Sixteen variants of an antibody against a Streptomyces anti-sigma factor antagonist

The target is an anti-sigma factor antagonist from Streptomyces, and the sequence shown may be only one domain of it. Proteins of this class help control transcription by counteracting anti-sigma factors. The binder is an antibody Fv, a heavy-chain and a light-chain variable domain. Changes were tried in turn on the parent sequence, which was replaced only when a variant was predicted to bind better. No laboratory measurements were used: the structures and the binding effects are all computed predictions, and whether any of these designs really binds is unknown.

Target sequence: MSEREPNLDVDVEIRDARTAVLSVAGELDMDTAGRLADHLAEQLGEGRHHLVLDLSALGFMDSSGLNVLIRSVHRAREAGGDLYLAAPNPAVRRILEITGVTTTLPPHDHLAQALAAAGGGR

Starting binder: VH: QVQLVQSGGEVKKPGASVKVSCKASGYTFTNYFLSWVRQAPGQGLEWMGWIIPKYGSTNYEQKFQGRVTMTTDTSTGTAYMELRSLTSDDTAVYYCARGLQDYSPPEWYRVLGVWGQGTTVTVSS VL: DIQLTQSPDSLAVSLGERATINCKSSQSLLNLEYKKDKLAWYQQKPGQPPKLLIYWGSTRASGVPDRFSGSGSGTDFTLTISSLQAEDVAVYYCQQFSIRSSTFGGGTKVDIK

Folding the sequences together gives this model.
Amino acid sequence: MSEREPNLDVDVEIRDARTAVLSVAGELDMDTAGRLADHLAEQLGEGRHHLVLDLSALGFMDSSGLNVLIRSVHRAREAGGDLYLAAPNPAVRRILEITGVTTTLPPHDHLAQALAAAGGGR
Amino acid sequence: QVQLVQSGGEVKKPGASVKVSCKASGYTFTNYFLSWVRQAPGQGLEWMGWIIPKYGSTNYEQKFQGRVTMTTDTSTGTAYMELRSLTSDDTAVYYCARGLQDYSPPEWYRVLGVWGQGTTVTVSS
Amino acid sequence: DIQLTQSPDSLAVSLGERATINCKSSQSLLNLEYKKDKLAWYQQKPGQPPKLLIYWGSTRASGVPDRFSGSGSGTDFTLTISSLQAEDVAVYYCQQFSIRSSTFGGGTKVDIK
């Protein structure tokens, strides 16, 4: 029984006045999804409405994580921006596909593609 | 006992490729990420990228993007790093290194707690 | 693109005296989930791989003597060897360990005066 640390790590990189990149590692579940939601909400509240979410180090996501993504894309679009997903692993990509979230939030295969979309989007 | 044992040193000509292996033992291979770090003679440490063996997910430092491929064979517990289009600037000791803690899955700190012995790659004409 | 600048490049310290090594980051390394800095310190002796000394800014790795301590926060960090021993002659590196990338400082060589 080791000391339990949070099973989520989030790095935020501010790219410019409109755009932030959030990199996520670990798992998005009922215990951790709220932390990601807080980070996304903070960026939106500070005026960064183009939010790039790098999923390359994310191992797992359940319905709690999916709900955060869906709510966040709607909030970003209401603010005139968007949410851009990048580089989900095969397991996370599969979850996005079977739940139909890819219709609303189609992921980019590479971070560079998501960054380009965010830089070109208004 | 946790160990990372790397393949032997290699001498290569410019333009060639090298593939370094890193055999892991003493722990559950899929529960930890691996990084590759190199060190040119008399120089500091340079991070090249990481791989998450369970998922095959990789992330490469930008200068190596397009030239490096990191893979694993989970059935043997072995990681591989292939570097292509070698130049003399690629002469270095190449290390594989594992994350410090076992959080399954995929819990980890991204510090490098266990290191291989290093593999010397010499690129000369 | 997080850069780490170590200082000094080298130092010589009398046996039993304090050695102090600085590392400065171009960006804050504070991790909000752990409320700690994503900064580690490594020791490397000639012909050997690096050895982890400190992580999360100030947490000593298992088996590391308590004369090694890490301090600082945000962008400015210090590794202190409170009483230098002969076996501490090495090069010391700081590392930031963000999700997308990792960066090492340029190293600080510690010798006995």

Residues are numbered sequentially along each chain as shown. The site is built around a strand running from Leu8 to Glu13, with acidic side chains at Asp9, Asp11 and Glu13 and with Val10 and Val12 between them. Beside it lie a second strand, from Val21 to Ala25, and the loop from Leu55 to Phe60. Glu5, Pro6 and Asn7 lead into the first strand, Gly26 and Glu27 follow the second, and Asn89 sits in another loop. Arg35 and His39 contribute a helical patch with a basic residue, and Leu111 adds a greasy spot on another helix.

1. The first variant carried light-chain K38H, in CDR-L1. In the parent sequence Lys38 formed salt bridges with target Asp9 and Asp11. Following K38H, the binder was predicted to bind the target far more weakly, so the parent sequence stayed. The new histidine could not be placed with confidence. Histidine is shorter than lysine and mostly uncharged at neutral pH, so it probably could not replace the lost charge pairing.

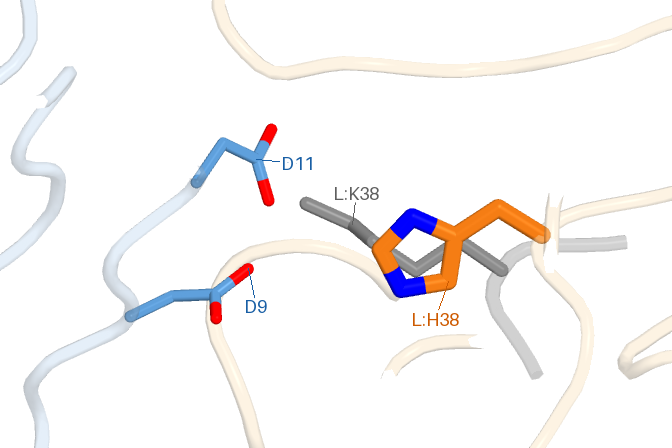
Light-chain K38H, with the old side chain in gray, the new one in orange, and target Asp9 and Asp11 in blue. Here and below, any dashes link polar atoms that lie close in one sampled model; the text follows the consensus of the predictions, so the two can differ.

2. The next variant combined heavy-chain Y55W, in CDR-H2, with light-chain Y34R, in CDR-L1. Tyr55 had rested on target Gly59 and Asn89, while Tyr34 touched Glu5 and Pro6 and hydrogen-bonded to the backbone of Pro6. For the Y55W + Y34R variant, predicted affinity rose relative to the parent sequence, and it became the new parent. Trp55 kept both of its predecessor's neighbors, whereas Arg34 kept only Pro6. A positive charge near this acidic part of the target may have helped, but the two changes were not separated.

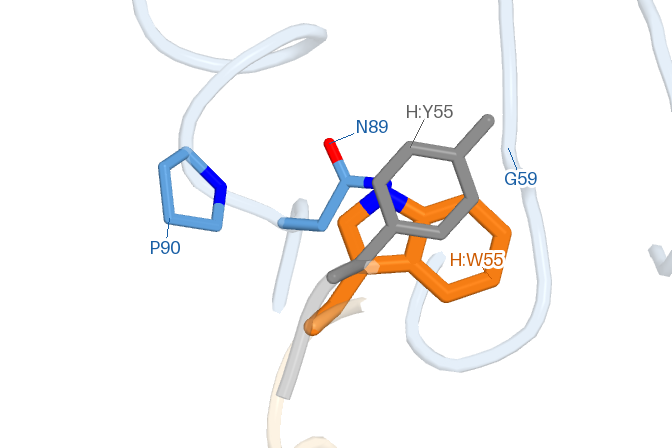
Heavy-chain Y55W, with target Gly59, Asn89 and Pro90.

3. Heavy-chain S104R, in CDR-H3, was then paired with light-chain R100K, in CDR-L3. Ser104 had no steady contact with the target. Arg100 made a salt bridge with Glu13 and lay against Leu111, with target Arg15 uncomfortably near. The S104R + R100K substitution was predicted to reduce affinity for the target, and the parent sequence was kept. Arg104 made only a marginal contact with Asn7. Lys100 preserved the salt bridge but lost Leu111, perhaps because its slimmer side chain covers less surface; the pairing leaves the cause unproven.

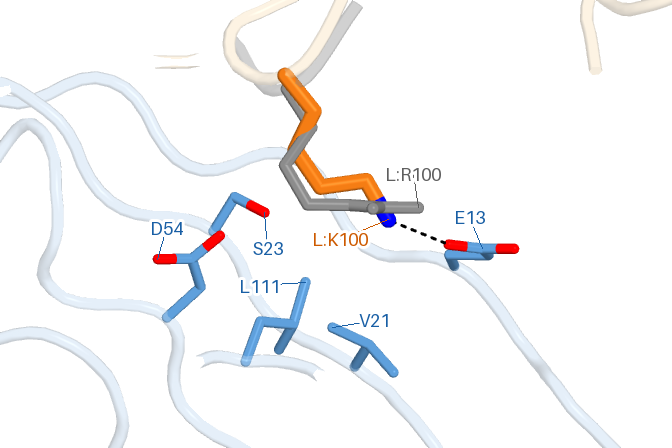
Light-chain R100K, with target Glu13, Val21, Ser23, Asp54 and Leu111.

4. This variant joined heavy-chain S57V, in CDR-H2, to light-chain S98Y, in CDR-L3. The Ser57 side chain had hydrogen-bonded to the backbone of target Ser56, and Ser98 made slight contact with Asp11. Once S57V + S98Y was made, the interaction with the target was predicted to be preserved about as in the parent sequence, which was retained. Val57 exchanged the hydrogen bond for simple contact with Ser56, and Tyr98 reached Asp11 and Glu13. Elsewhere, heavy-chain Trp50 lost Ala57 and light-chain Ile99 lost Val10, so gains and losses may have canceled.

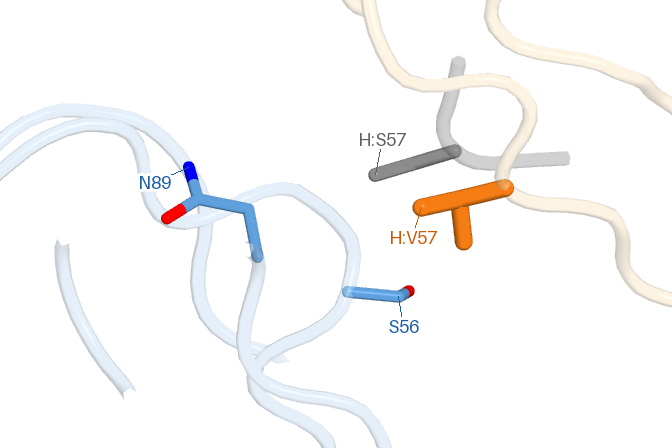
Heavy-chain S57V, with target Ser56 and Asn89.

5. Light-chain E33D, in CDR-L1, was tried alone. Glu33 had hydrogen-bonded to target His39 but also sat close to Asp9, a like charge. Following E33D, the binder was predicted to bind the target more strongly, and the variant became the parent sequence. Asp33 kept the hydrogen bond to His39, lay against both His39 and Arg35, and formed a salt bridge with Arg35. The likely benefit is a shorter acid that pairs with the basic residue and no longer crowds Asp9.

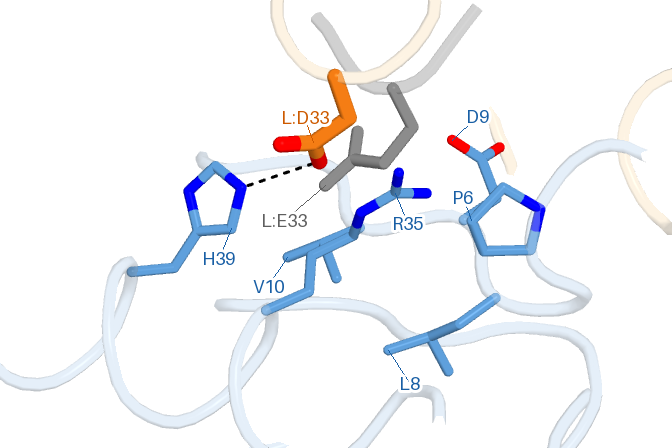
Light-chain E33D, with target Pro6, Leu8, Asp9, Val10, Arg35 and His39.

6. The same position changed again in light-chain D33G, together with light-chain S98A. Asp33 held the contacts with Arg35 and His39 just described, while Ser98 only grazed Asp11. For the D33G + S98A variant, predicted affinity fell far below that of the parent sequence, which was kept. Neither new residue was placed with confidence. Glycine has no side chain with which to pair with Arg35 or His39, a plausible main cause, though the S98A change was not tested separately.

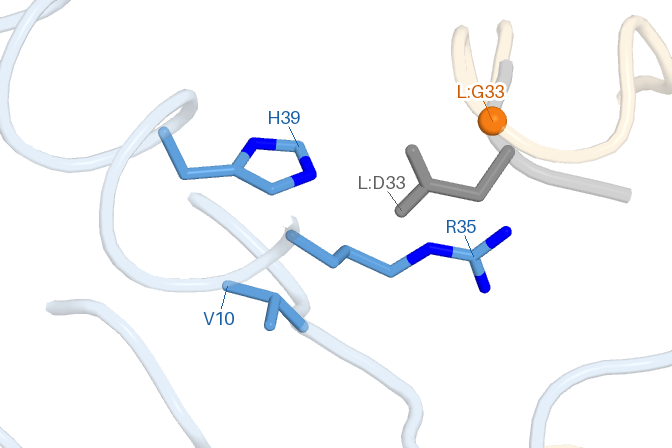
Light-chain D33G, with target Val10, Arg35 and His39.

7. Heavy-chain Y109H, in CDR-H3, was a single change. In the current parent, Tyr109 lay against target Ala25. The Y109H substitution was predicted to be roughly neutral with respect to affinity for the target, and the parent sequence stayed in place. His109 had no steady contact with the target. The tyrosine's contact with the small Ala25 side chain therefore seems to have contributed little.

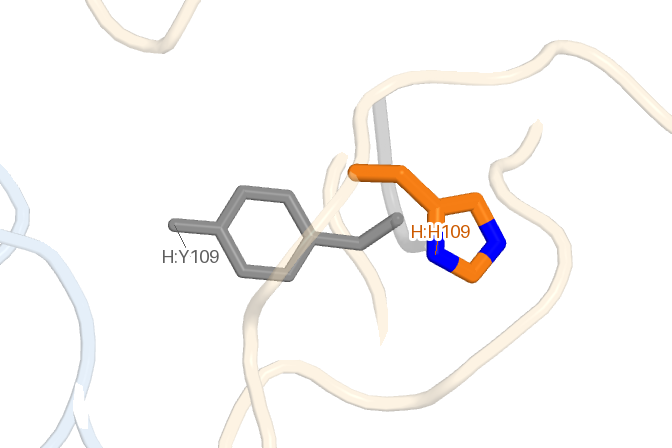
Heavy-chain Y109H, with the old binder laid onto the new pose and no target residue close enough to be drawn.

8. Heavy-chain P105F, in CDR-H3, came with light-chain I99N, in CDR-L3. Pro105 had brushed Asn7. Ile99 lay across Asp9, Val10, Asp11, Ser23, Val24 and Ala25, and its backbone hydrogen-bonded to Asp11. Once P105F + I99N was made, the interaction with the target was predicted to be badly undermined, so the parent sequence remained. Phe105 moved onto Arg4. Asn99 gained several hydrogen bonds, including to the backbone of Asp9 and Ser23, but lost its contact with Val10 and Val24. A polar amide probably suits this partly greasy surface less well, although P105F may share the blame.

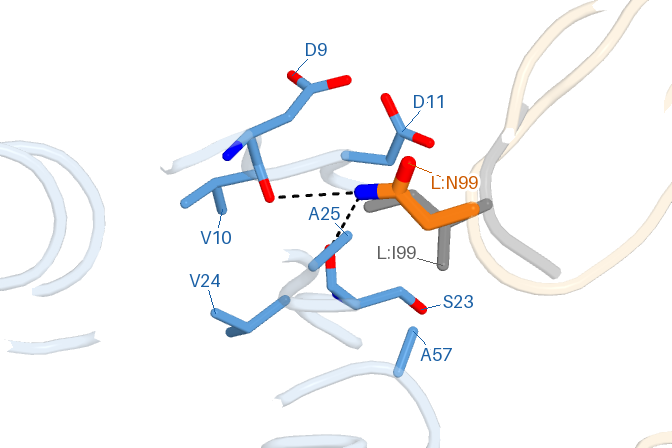
Light-chain I99N, with target Asp9, Val10, Asp11, Ser23, Val24, Ala25 and Ala57.

9. Two heavy-chain changes followed: N31S, in CDR-H1, and S57N, in CDR-H2. Asn31 had no steady target contact, and Ser57 now touched Ser56 only lightly. Following N31S + S57N, the binder was predicted to bind the target more strongly, and this variant became the parent sequence. Ser31 still made no steady contact. The Asn57 side chain hydrogen-bonded to the backbone of Ser56 and Leu58 and to Asn89. The pose also shifted, bringing heavy-chain Lys54 into a salt bridge with Glu27 and Trp55 onto Gly26 and Glu27. Asparagine's polar amide plausibly suits this loop, but its share of the gain was not isolated.

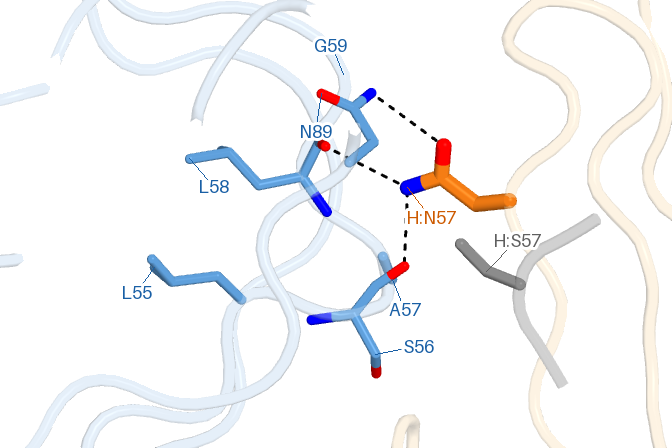
Heavy-chain S57N, with target Leu55, Ser56, Ala57, Leu58, Gly59 and Asn89.

10. Heavy-chain F29S, in CDR-H1, was combined with heavy-chain W55Y, which put tyrosine back at position 55. Phe29 had no steady target contact; Trp55 covered Gly26, Glu27, Leu58 and Gly59. For the F29S + W55Y variant, predicted affinity rose relative to the parent sequence, and it became the new parent. Ser29 remained without steady contact. Tyr55 hydrogen-bonded to Glu27 and lay against Glu27, Gly59 and Phe60, while heavy-chain Tyr32 gained contacts with Ala25 and Gly26. Contacts of heavy-chain Trp108 with Ala25 and light-chain Arg34 with Asp9 were lost. Tyrosine's polar hydroxyl may suit Glu27, but F29S could also have contributed.

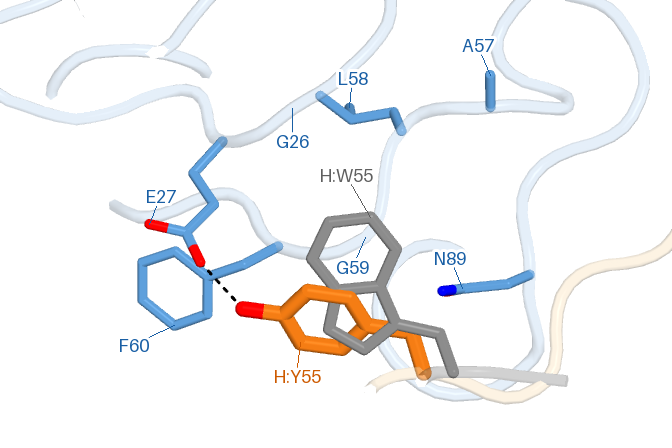
Heavy-chain W55Y, with target Gly26, Glu27, Ala57, Leu58, Gly59, Phe60 and Asn89.

11. The next pair was heavy-chain Y32H, in CDR-H1, and heavy-chain E107W, in CDR-H3. Tyr32 lay on Ala25 and Gly26, and its side chain hydrogen-bonded to the backbone of Gly26, Ala57 and Gly59. Glu107 touched Asp9 despite the like charges of Asp9 and Glu5 nearby. The Y32H + E107W substitution was predicted to reduce affinity for the target, and the parent sequence was retained. His32 had no steady contact. Trp107 settled on Gly26, and neighboring Trp108 gained Pro6, Leu8 and Asp9. Those new contacts apparently did not make up for the loss of the larger, aromatic tyrosine's network.

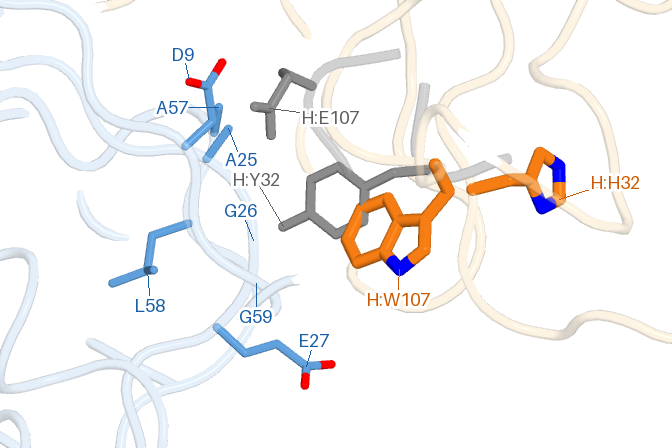
Heavy-chain Y32H and E107W, with target Asp9, Ala25, Gly26, Glu27, Ala57, Leu58 and Gly59.

12. Heavy-chain N57T was joined with light-chain Q27H, in CDR-L1. Asn57 held its hydrogen bonds to Ser56, Leu58 and Asn89, while Gln27 barely met Glu13. Once N57T + Q27H was made, the interaction with the target was predicted to be undermined, and the parent sequence stayed. Thr57 made only faint contact with Ser56 and Asn89, and His27 had none that was steady. The links from heavy-chain Lys54 and Tyr55 to Glu27 also disappeared. Threonine lacks asparagine's amide, which may explain the lost hydrogen bonds.

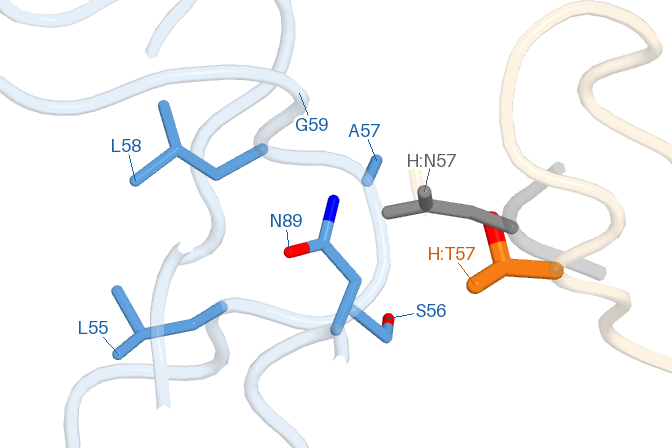
Heavy-chain N57T, paired with light-chain Q27H, with target Leu55, Ser56, Ala57, Leu58, Gly59 and Asn89.

13. Heavy-chain I52L and Y55F, both in CDR-H2, were made together. Ile52 rested on Ala57; Tyr55 hydrogen-bonded to Glu27 and covered Glu27, Gly59 and Phe60. Following I52L + Y55F, the binder was predicted to bind the target more weakly, so the parent sequence was kept. Leu52 touched Ala57 only slightly, and Phe55 kept just Gly59. Phenylalanine lacks the hydroxyl needed for the bond to Glu27, a likely part of the loss, with I52L possibly adding to it.

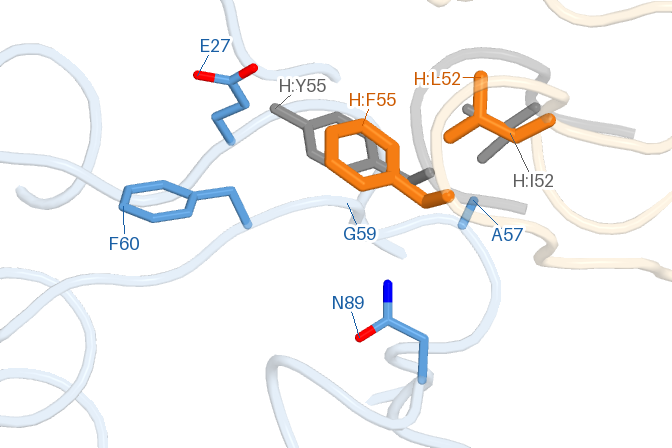
Heavy-chain Y55F and I52L, with target Glu27, Ala57, Gly59, Phe60 and Asn89.

14. Heavy-chain N57F was combined with heavy-chain P106Y, in CDR-H3. Asn57 made the same hydrogen bonds as before, and Pro106 lay against Asn7. For the N57F + P106Y variant, predicted affinity fell far below that of the parent sequence, which remained. Phe57 sat on Asn89 and Pro90, and Tyr106 still met Asn7, but heavy-chain Tyr55 lost its contact with Glu27. A bulky, nonpolar ring cannot replace asparagine's hydrogen bonds, though P106Y may also have done harm.

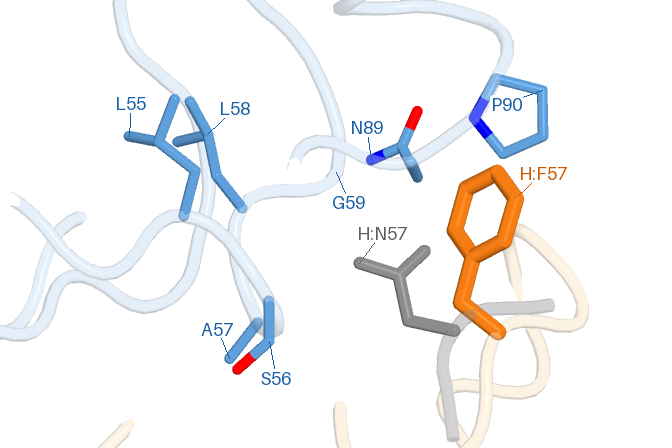
Heavy-chain N57F, with target Leu55, Ser56, Ala57, Leu58, Gly59, Asn89 and Pro90.

15. The following variant paired heavy-chain N57R with heavy-chain P106R. The old residues were again Asn57, bonded to Ser56, Leu58 and Asn89, and Pro106, resting on Asn7. The N57R + P106R substitution was predicted to reduce affinity for the target, and the parent sequence was unchanged. The Arg57 side chain hydrogen-bonded instead to the backbone of Ala87 and Pro88, while Arg106 found no steady contact. Arginine's length may have carried its polar group past the loop that asparagine had engaged.

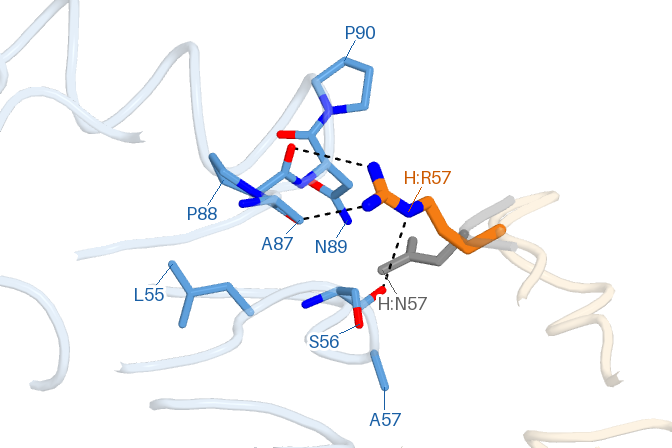
Heavy-chain N57R, with target Leu55, Ser56, Ala57, Ala87, Pro88, Asn89 and Pro90.

16. Heavy-chain N57T returned, this time with heavy-chain P105A. Asn57 had its usual hydrogen bonds, and Pro105 made a glancing contact with Glu5. Once N57T + P105A was made, the interaction with the target was predicted to be undermined, and the parent sequence stood. Thr57 kept contact with Asn89 but not the hydrogen bonds, and Ala105 touched nothing steadily. Trp108 gained Glu5, Pro6 and Asp9, evidently without compensating. Losing the asparagine amide is again a reasonable explanation, with P105A as a possible contributor.

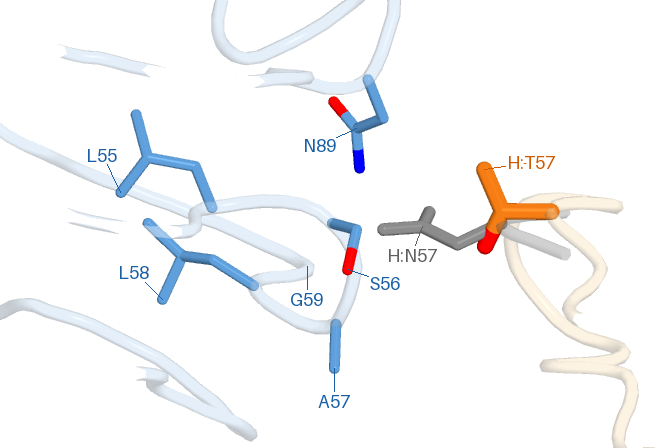
Heavy-chain N57T, paired with P105A, with target Leu55, Ser56, Ala57, Leu58, Gly59 and Asn89.

The overall best was the F29S + W55Y variant, which also carried the earlier Y34R, E33D, N31S and S57N changes. It was predicted to bind far more strongly than the starting design.

Final binder: VH: QVQLVQSGGEVKKPGASVKVSCKASGYTSTSYFLSWVRQAPGQGLEWMGWIIPKYGNTNYEQKFQGRVTMTTDTSTGTAYMELRSLTSDDTAVYYCARGLQDYSPPEWYRVLGVWGQGTTVTVSS VL: DIQLTQSPDSLAVSLGERATINCKSSQSLLNLDRKKDKLAWYQQKPGQPPKLLIYWGSTRASGVPDRFSGSGSGTDFTLTISSLQAEDVAVYYCQQFSIRSSTFGGGTKVDIK

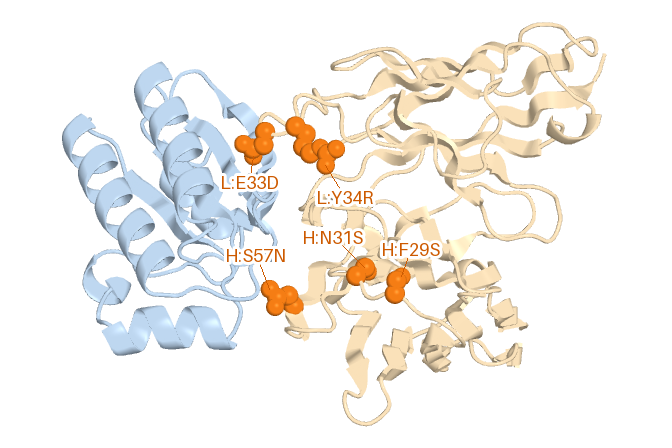
The whole final complex, with the target in pale blue, the binder in pale orange, and the side chains that differ from the start as orange spheres.

The predictions favor a binder that matches the target's charges and fills its small greasy surfaces. On the light chain, position 38 wants a lysine facing Asp9 and Asp11, and position 33 wants a short acid for Arg35 and His39; both are supported by single changes. Position 99 appears to want a branched, nonpolar side chain, and position 100 an arginine that pairs with Glu13 and covers Leu111, though each was tested only alongside another change.

On the heavy chain, position 57 seems to want asparagine for the loop around Ser56, Leu58 and Asn89. Threonine, phenylalanine and arginine all fared worse there, always in company with a second change. Tyrosine looks favorable at positions 32 and 55, where it combines an aromatic face with a polar hydroxyl, but tryptophan at 55 also appeared in an improved variant, so that preference is less certain. Position 109 looks tolerant. The predictions advise against giving up charge pairs with the acidic strand, placing polar groups over Val10 and Val24, or trading asparagine 57 for bulk or length. They also suggest that new contacts alone are a poor guide when an established network is lost.